The target is Ribonuclease D from Bacteroidota, possibly a single domain of it.

Target sequence: MTKQKLFKKTNKDFIASLPRFLYDGPIEIIDQKDAAETTVQKLLQAGGILGFDTETRPSFKRGEGHKVALLQIADKEKCYLFRLSKTGLTDGLTALLSNPEILKIGLSLRDDLSALRKRRNFEPKNCLDLQNLVRRLGIEDMSLQKLYANVFGQRISKKTRLTNWEAPELTENQQRYAATDAVACIRLYERLMALSASGNYELLIPDDETQQTPSTVQAASEKNDKTNH

Starting nanobody, numbered sequentially along the chain: QVQLQESGGGLVQAGSSLRLACAATGSLSNIERLGWYRQAPGKQRGMVAIIWGVFYMYYADSVKGRFTISRDNAKNTVYLQMNSLKPEDTATYYCHAREKQEPGRKTPPKHYWGQGTQVTVSS

This is the structural model for those sequences.
Amino acid sequence: MTKQKLFKKTNKDFIASLPRFLYDGPIEIIDQKDAAETTVQKLLQAGGILGFDTETRPSFKRGEGHKVALLQIADKEKCYLFRLSKTGLTDGLTALLSNPEILKIGLSLRDDLSALRKRRNFEPKNCLDLQNLVRRLGIEDMSLQKLYANVFGQRISKKTRLTNWEAPELTENQQRYAATDAVACIRLYERLMALSASGNYELLIPDDETQQTPSTVQAASEKNDKTNH
Amino acid sequence: QVQLQESGGGLVQAGSSLRLACAATGSLSNIERLGWYRQAPGKQRGMVAIIWGVFYMYYADSVKGRFTISRDNAKNTVYLQMNSLKPEDTATYYCHAREKQEPGRKTPPKHYWGQGTQVTVSS
């Protein structure tokens, strides 16, 4: 049984050398209330596990604050982009986020949930922060970019982060960027859960003090890509 | 096909402990989550505890801190440890399993239920 090799702590220089990950699967834009309610009913009926993230238009001036503009929800098939700047946080969306039988997975969830609750008060239930999951495995990485690089050997880009998420139409790049983080959350959950169940992984000692771990670079890239297809 | 069989129910005094067991037959490889539900007379069936995968657990507020769900993969068994039992915990307890959601699937994920085991907590 071949063990996947993971870094206890991922080096920034390693990340820079990796091929880019940008989600290229199906995306559905939801910008009307009735479509949002219909979509939520489908997600509630399917149930299960959802990755999620949010985007807010950046503020560059004093006194300027923006409400969360986009709620991204990914299942195992596609990513839904709910344009909250056009629909608000609907009754269906709050019911989904408050459903204790649906697992919502994100990273640093407190900020995303706080931003959503500024639009409308609700009680989130069954929301798992990936940071809590990775601690169980002994991984010290806390950012999505480091985690995805460690586990999958791919680099998530941040280039589109500071764009106008309230624009009348989202560009293809905005759509792909927004979907990537939500999709990454569910993919990381599934892989990390499987590794925890099997014990089929090995933590490598950080090399930032020694600067010499050729086997760590090779093992992380090769095994992650080959064993999960 | 998954089949679920509960055991370990009974009549106990308030403040006591019980451990429920749910033995599964069949493969759990296509199961996304396992859990315990309960139904008191005249009430709707409600979630008690769910285990997702091997170690993520979520509990109803009414049982948090008192009940613990766990899983023994070698025995293909899910447990519910119930401590500090209250009369309000009196119910039929059901074991539940739910299939994984799969990309492109046209049918809803299947649910599997046990027959139930009675827990009665007297004051």
């Amino acid at each position: 049984m071949t063990k996947q090799k993971l870094f206890k702590k991922t080096n920034k220089d390693f990340i820079a050398s990796l091929p880019r990950f940008l989600y290229d699967g199906p995306i559905e834009i939801i910008d009307q209330k009735d479509a949002a309610e219909t979509t939520v009913q489908k997600l509630l009926q399917a149930g299960g596990i959802l990755g999620f993230d949010t985007e807010t238009r950046p503020s560059f001036k004093r006194g300027e604050g923006h409400k969360v503009a986009l709620l991204q929800i990914a299942d195992k098939e596609k990513c839904y982009l709910f344009r909250l700047s056009k629909t608000g946080l609907t009754d269906g969306l709050t019911a989904l986020l408050s459903n204790p039988e649906i697992l919502k997975i994100g990273l640093s969830l407190r900020d995303d949930l706080s931003a959503l609750r500024k639009r409308r008060n609700f009680e989130p239930k069954n929301c798992l922060d990936l940071q809590n999951l990775v601690r169980r495995l002994g991984i010290e990485d806390m950012s999505l970019q480091k985690l995805y690089a460690n586990v999958f050997g791919q680099r998530i880009s941040k280039k589109t982060r500071l764009t106008n998420w309230e624009a009348p139409e989202l560009t293809e790049n905005q759509q792909r960027y927004a979907a990537t983080d939500a999709v990454a959350c569910i993919r990381l959950y599934e892989r990390l859960m499987a590794l925890s169940a099997s014990g089929n992984y090995e933590l490598l000692i950080p090399d930032d003090e020694t600067q010499q771990t050729p086997s760590t670079v090779q093992a992380a890239s090769e095994k992650n890509d080959k064993t999960n297809h | 096909q998954v089949q679920l069989q509960e055991s370990g129910g009974g009549l106990v005094q308030a403040g006591s402990s019980l451990r429920l067991a749910c033995a599964a037959t069949g493969s759990l490889s296509n199961i996304e989550r396992l859990g315990w539900y309960r139904q008191a007379p005249g009430k709707q069936r409600g979630m008690v505890a769910i285990i997702w995968g091997v170690f993520y657990m979520y509990y109803a507020d009414s049982v948090k801190g008192r009940f613990t769900i766990s899983r023994d993969n070698a025995k293909n068994t899910v447990y519910l440890q119930m401590n500090s039992l209250k009369p309000e915990d009196t119910a039929t307890y059901y074991c539940h399993a739910r299939e994984k959601q799969e990309p492109g699937r046209k049918t809803p994920p299947k649910h599997y239920w046990g027959q139930g085991t009675q827990v009665t907590v007297s004051s």

All structures and effects described here come from computational prediction, and real binding may differ.

The first mutant carries Y58->T in the binder's CDR2, where the tyrosine rests on the target's loop residues P100, K125 and N126. Its predicted affinity comes out ahead of the starting design's. The threonine gives up K125 but stays against P100 and N126, adding a hydrogen bond to the latter, while the binder's W52 picks up target I102. A short side chain with its hydroxyl near the backbone probably suits N126 better than a long ring does. This mutant becomes the template, the best design so far, on which further mutations are made.

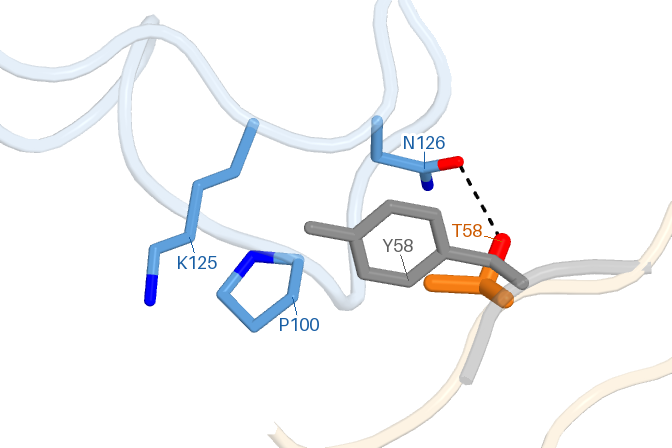
Y58->T beside target P100, K125 and N126, with the old side chain in gray, the new one in orange and target residues in blue. Here and below, any dashes link polar atoms that lie close in one sampled model; the text goes by what most predictions agree on, which may be fewer bonds.

S29->N changes a CDR1 serine that has no steady contact with the target. According to the model, the mutation leaves binding essentially unaffected. The asparagine finds no partner either, so the template keeps its serine.

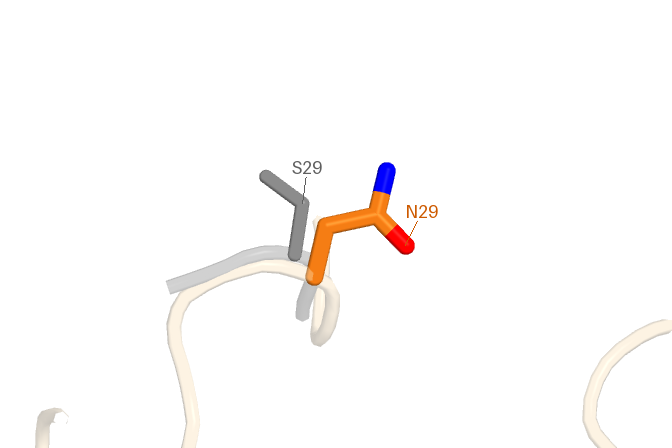
S29->N, with no target residue near enough to draw.

F55->I replaces a CDR2 phenylalanine that lies against the target's helical residues L133, R136 and M193. After this mutation, the binder is predicted to hold the target more loosely than the template does. The isoleucine still touches L133 and M193, reaches S196 and makes a backbone hydrogen bond to R136, but it no longer packs against that arginine, and the binder's T58 loses target P100. A flat aromatic ring may cover this patch better than a short, branched side chain. F55 stays.

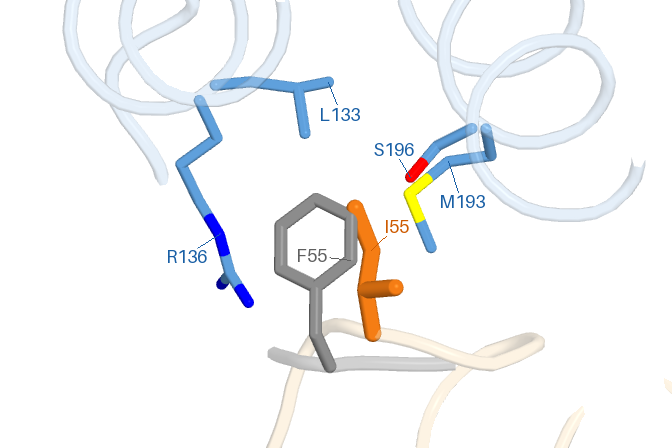
F55->I among target L133, R136, M193 and S196.

W52->K alters a CDR2 tryptophan that spans the target's G48, I49, E101, I102 and L103. The mutant's affinity is estimated to be far lower than the template's. The model cannot place this binder on the target with confidence, so there are no new contacts to read. A thin, charged lysine is probably a poor substitute for a broad ring on this largely nonpolar surface, even with E101 nearby. W52 is retained.

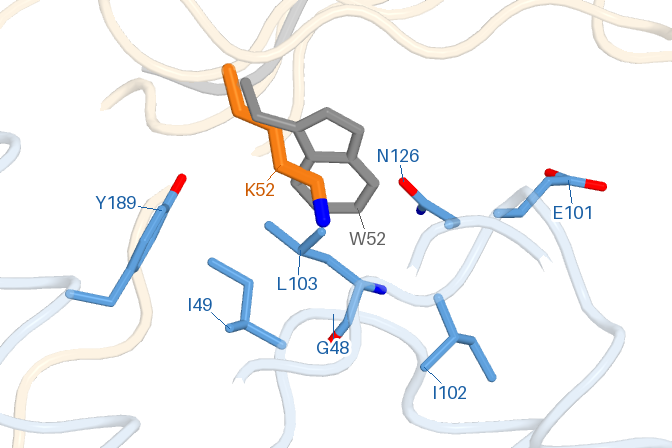
W52->K, laid onto the template's pose, with target residues including G48, I49, E101, I102 and L103.

The next mutant combines G53->Q in CDR2 with P103->G in CDR3. The binder's G53 only grazes target Y189 and M193, and its P103 only grazes target K76 and E77. If tested, the pair is expected to come out far behind the template. The glutamine packs against M193 and the new glycine just brushes E77, contacts that hardly explain so large a drop. The glutamine might strain a turn that needs glycine, or the lost proline might loosen CDR3, but the two effects cannot be separated. Neither mutation is kept.

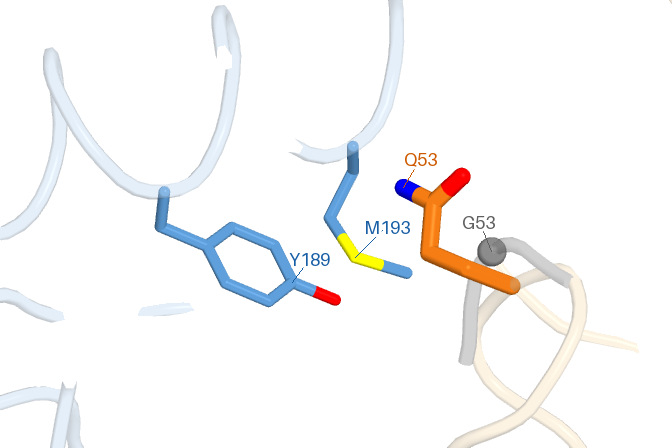
G53->Q near target Y189 and M193.

V54->P in CDR2 is paired with P103->A in CDR3. The valine touches target A197, and the binder's P103 again lies at the fringe of K76 and E77. Set against the template, this mutant's computed affinity comes out ahead. P54 sits against target M193 and S196 as well as A197, while A103 remains as marginal as the proline was. A rigid ring fitting against the target helix is a plausible explanation, though neither mutation is tried alone. Both pass into the new template.

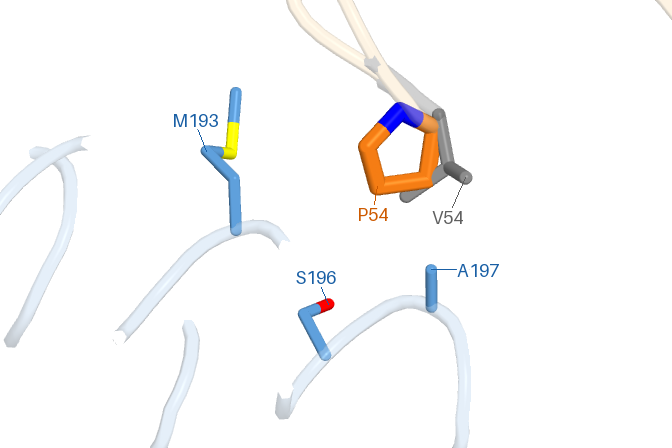
V54->P next to target M193, S196 and A197.

S29->N is now made on this template, where the CDR1 serine still lacks a steady target contact. The model indicates that binding is about unchanged. The asparagine again makes no lasting contact, which suggests that the position lies outside the interface in both backgrounds. S29 remains.

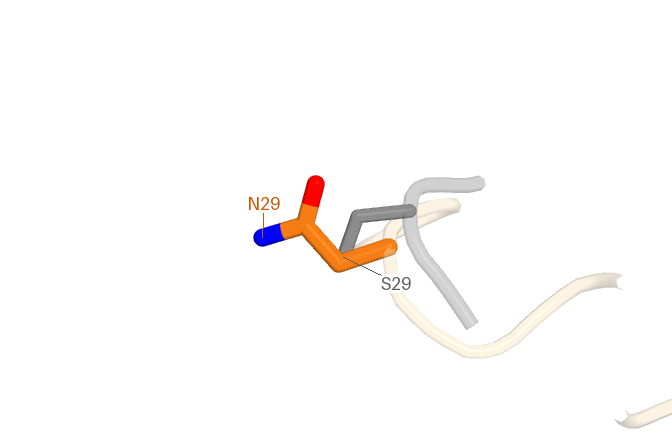
S29->N on the updated template, with no target residue within drawing range.

R33->I in CDR1 comes together with Y56->F in CDR2. The arginine forms a salt bridge with target E101 and a hydrogen bond to its backbone, while the tyrosine lies on target L103 and L128 and hydrogen-bonds to N126. With both mutations, the binder is predicted to hold on much more loosely than the template, and no reliable bound arrangement emerges. Isoleucine cannot pair with a glutamate, and phenylalanine lacks the tyrosine's hydroxyl. Either loss, or both, could be responsible, and the template is left as it is.

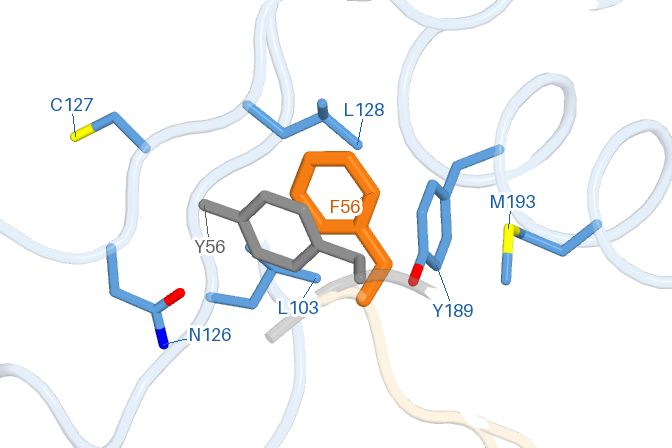
Y56->F with target residues including L103, N126 and L128.

F55->M and T58->F both fall in CDR2. F55 covers target L133, R136 and M193, and T58 touches target P100 and N126, with a hydrogen bond to the asparagine. This mutant's estimated affinity is far below the template's, and its position on the target is uncertain. Methionine removes the ring at 55, while phenylalanine restores bulk at 58 with no hydroxyl to offer. Both could plausibly hurt, but their shares are unknown. Both are dropped.

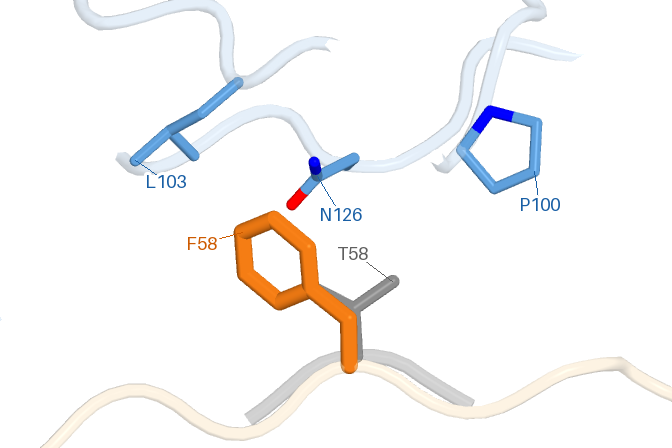
T58->F, superimposed on the template's pose, near target P100, L103 and N126.

Another mutant joins R33->M in CDR1 to G104->D in CDR3. R33 is the charged partner of target E101, and G104 makes a backbone hydrogen bond to target E77. In a test, the model expects it to fall far behind the template. Neither new residue keeps a steady target contact. The binder's Y56 also loses its hydrogen bond to target N126, and the binder's E32 ends up near the like-charged target E190. Both mutants lacking R33 fare badly, which suggests that its hold on E101 matters, although an aspartate in the vicinity of E77 could also be unfavorable. The template keeps R33 and G104.

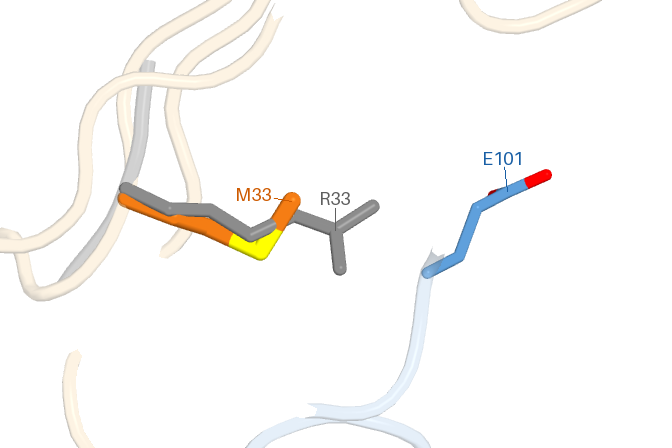
R33->M and target E101.

K110->E reverses the charge of a CDR3 lysine with no steady target contact. The mutant's predicted affinity comes out even with the template's. The glutamate is just as unengaged, so charge here seems to matter little. K110 stays.

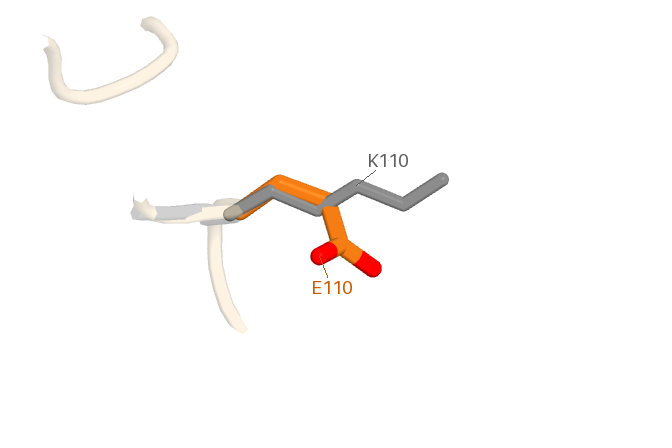
K110->E, with no target residue close enough to show.

F55->W enlarges the CDR2 ring that rests on target L133, R136 and M193. According to the model, this has little effect on binding. The tryptophan preserves the phenylalanine's contacts and adds a hydrogen bond to target S196. Together with the isoleucine result, this suggests that the patch favors an aromatic face, while the extra hydrogen bond may only replace one that the serine makes with water. The template keeps F55.

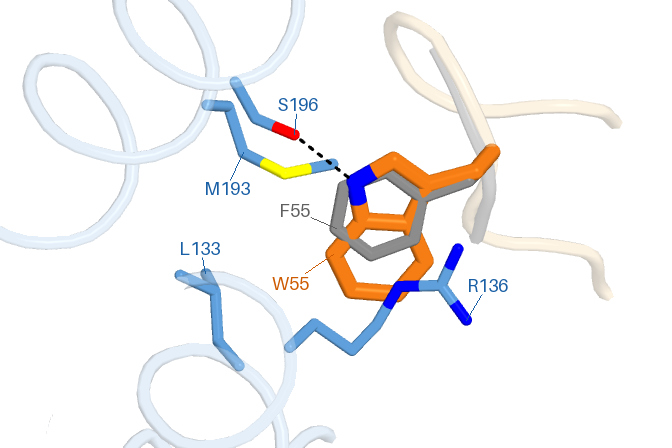
F55->W among target L133, R136, M193 and S196.

A103->S adds a hydroxyl to the CDR3 alanine that skims target K76 and E77. The binder is then predicted to hold on about as tightly as the template. The serine skims the same residues and is probably too short to engage them. It is not adopted.

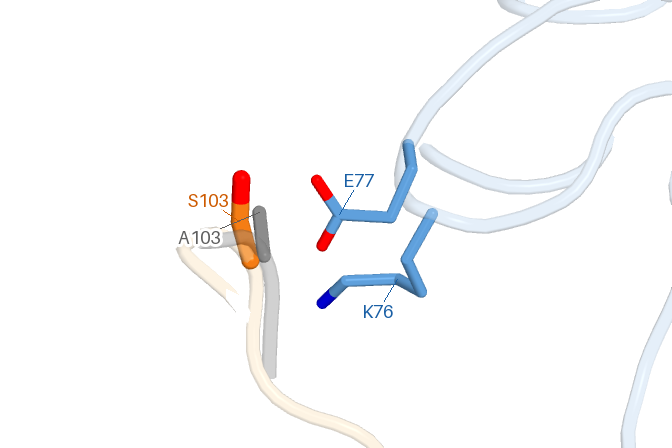
A103->S near target K76 and E77.

G104->S changes the CDR3 glycine whose backbone hydrogen-bonds to target E77. The mutant's affinity is estimated to be close to the template's. The serine has no steady target contact, so that hydrogen bond appears dispensable. This points further toward R33->M as the cause of the earlier double mutant's drop, though serine does not test the aspartate's charge. G104 is retained.

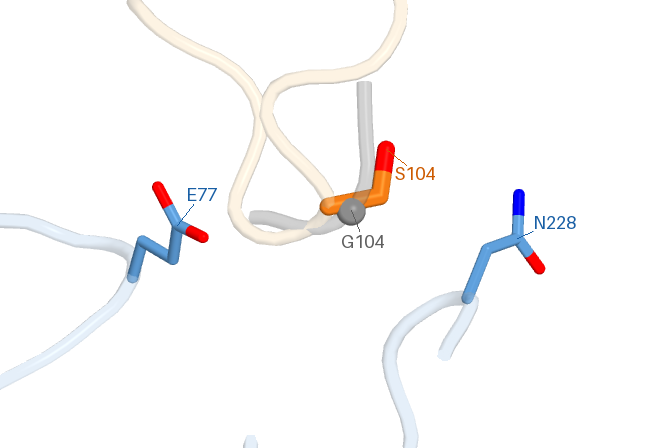
G104->S with target E77 and N228.

I50->L rearranges the branching of a CDR2 side chain that touches target E101. If tested, the mutant is expected to come out level with the template. The leucine no longer makes steady contact, implying that this nonpolar touch on a glutamate contributes little. I50 stays.

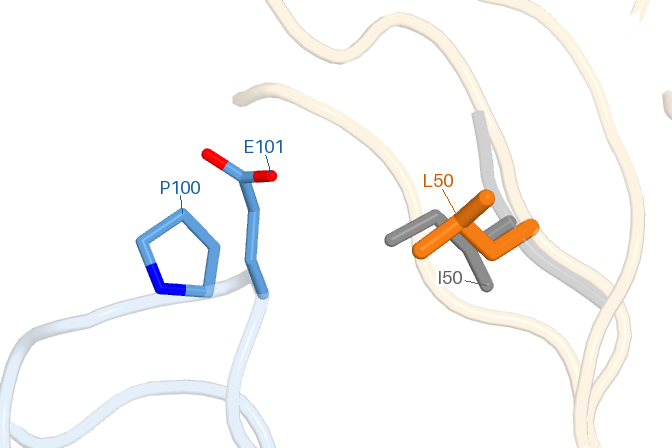
I50->L beside target P100 and E101.

Q101->Y replaces a CDR3 glutamine that lies against target K76 and hydrogen-bonds to it through the backbone. Against the template, the mutant's computed affinity comes out behind. The tyrosine keeps both interactions, but the binder's R98 moves its hydrogen bond from the backbone of target A46 to that of G47, and the binder's W52 loses target G48. The bulkier ring may nudge its neighbors out of place while gaining nothing itself. Q101 is kept.

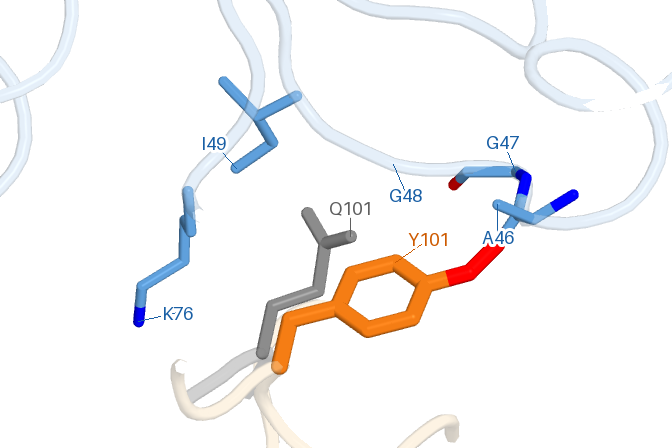
Q101->Y with target A46, G47, G48, I49 and K76.

A103->F puts a ring on the CDR3 alanine at the edge of target K76 and E77. The model predicts that this increases binding. The phenylalanine packs against K76 and reaches the target's helical residues I186, R187 and E190. The binder's G104 trades its hydrogen bond to E77 for one with the backbone of K76, and the binder's K106 settles against E77. The ring probably covers I186 and the nonpolar stems of the charged side chains, a surface that proline, glycine, alanine and serine do not reach. This mutant becomes the template.

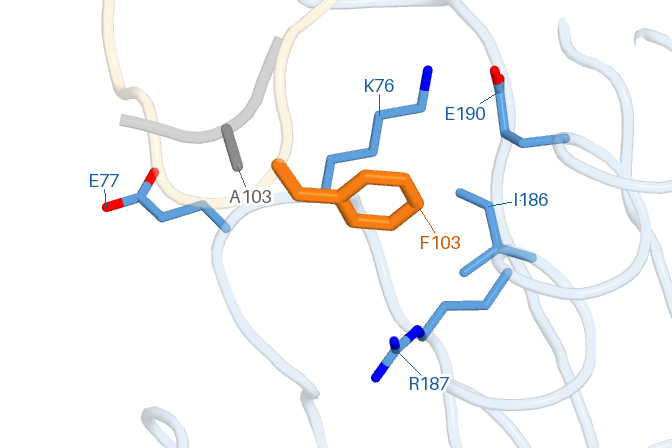
A103->F among target K76, E77, I186, R187 and E190.

The best design overall differs from the start by V54->P, Y58->T and P103->F, the last by way of alanine. It is predicted to bind far better than the starting nanobody, with a confidently modelled interface.

Final sequence: QVQLQESGGGLVQAGSSLRLACAATGSLSNIERLGWYRQAPGKQRGMVAIIWGPFYMTYADSVKGRFTISRDNAKNTVYLQMNSLKPEDTATYYCHAREKQEFGRKTPPKHYWGQGTQVTVSS

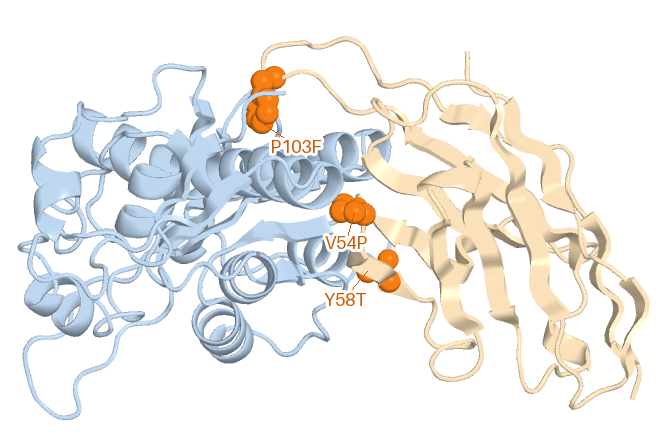
The final complex, with the target in pale blue, the binder in pale orange and the side chains that differ from the start as orange spheres.

For this target, the predictions favor aromatic side chains on the binder in several places: tryptophan at 52 over the target's I49 and L103, phenylalanine or tryptophan at 55 over L133, R136 and M193, and phenylalanine at 103 against K76, I186, R187 and E190. They favor a small hydroxyl-bearing residue at 58 beside target N126. They also support arginine at 33 facing target E101, tyrosine at 56 bonded to N126, glycine at 53 and proline at 54 against the helix bearing M193, although these positions are only changed in pairs.

The predictions argue against lysine at binder position 52, isoleucine at 55, tyrosine at 101, a return to a ring at 58 and, less certainly, a nonpolar residue at 33. The mutations tried at 29 and 110, leucine at 50 and serine at 104 make little computed difference. An added hydrogen bond or ring is no assurance of a gain, and the model favors extra bulk where it reaches target surface the binder has not yet covered.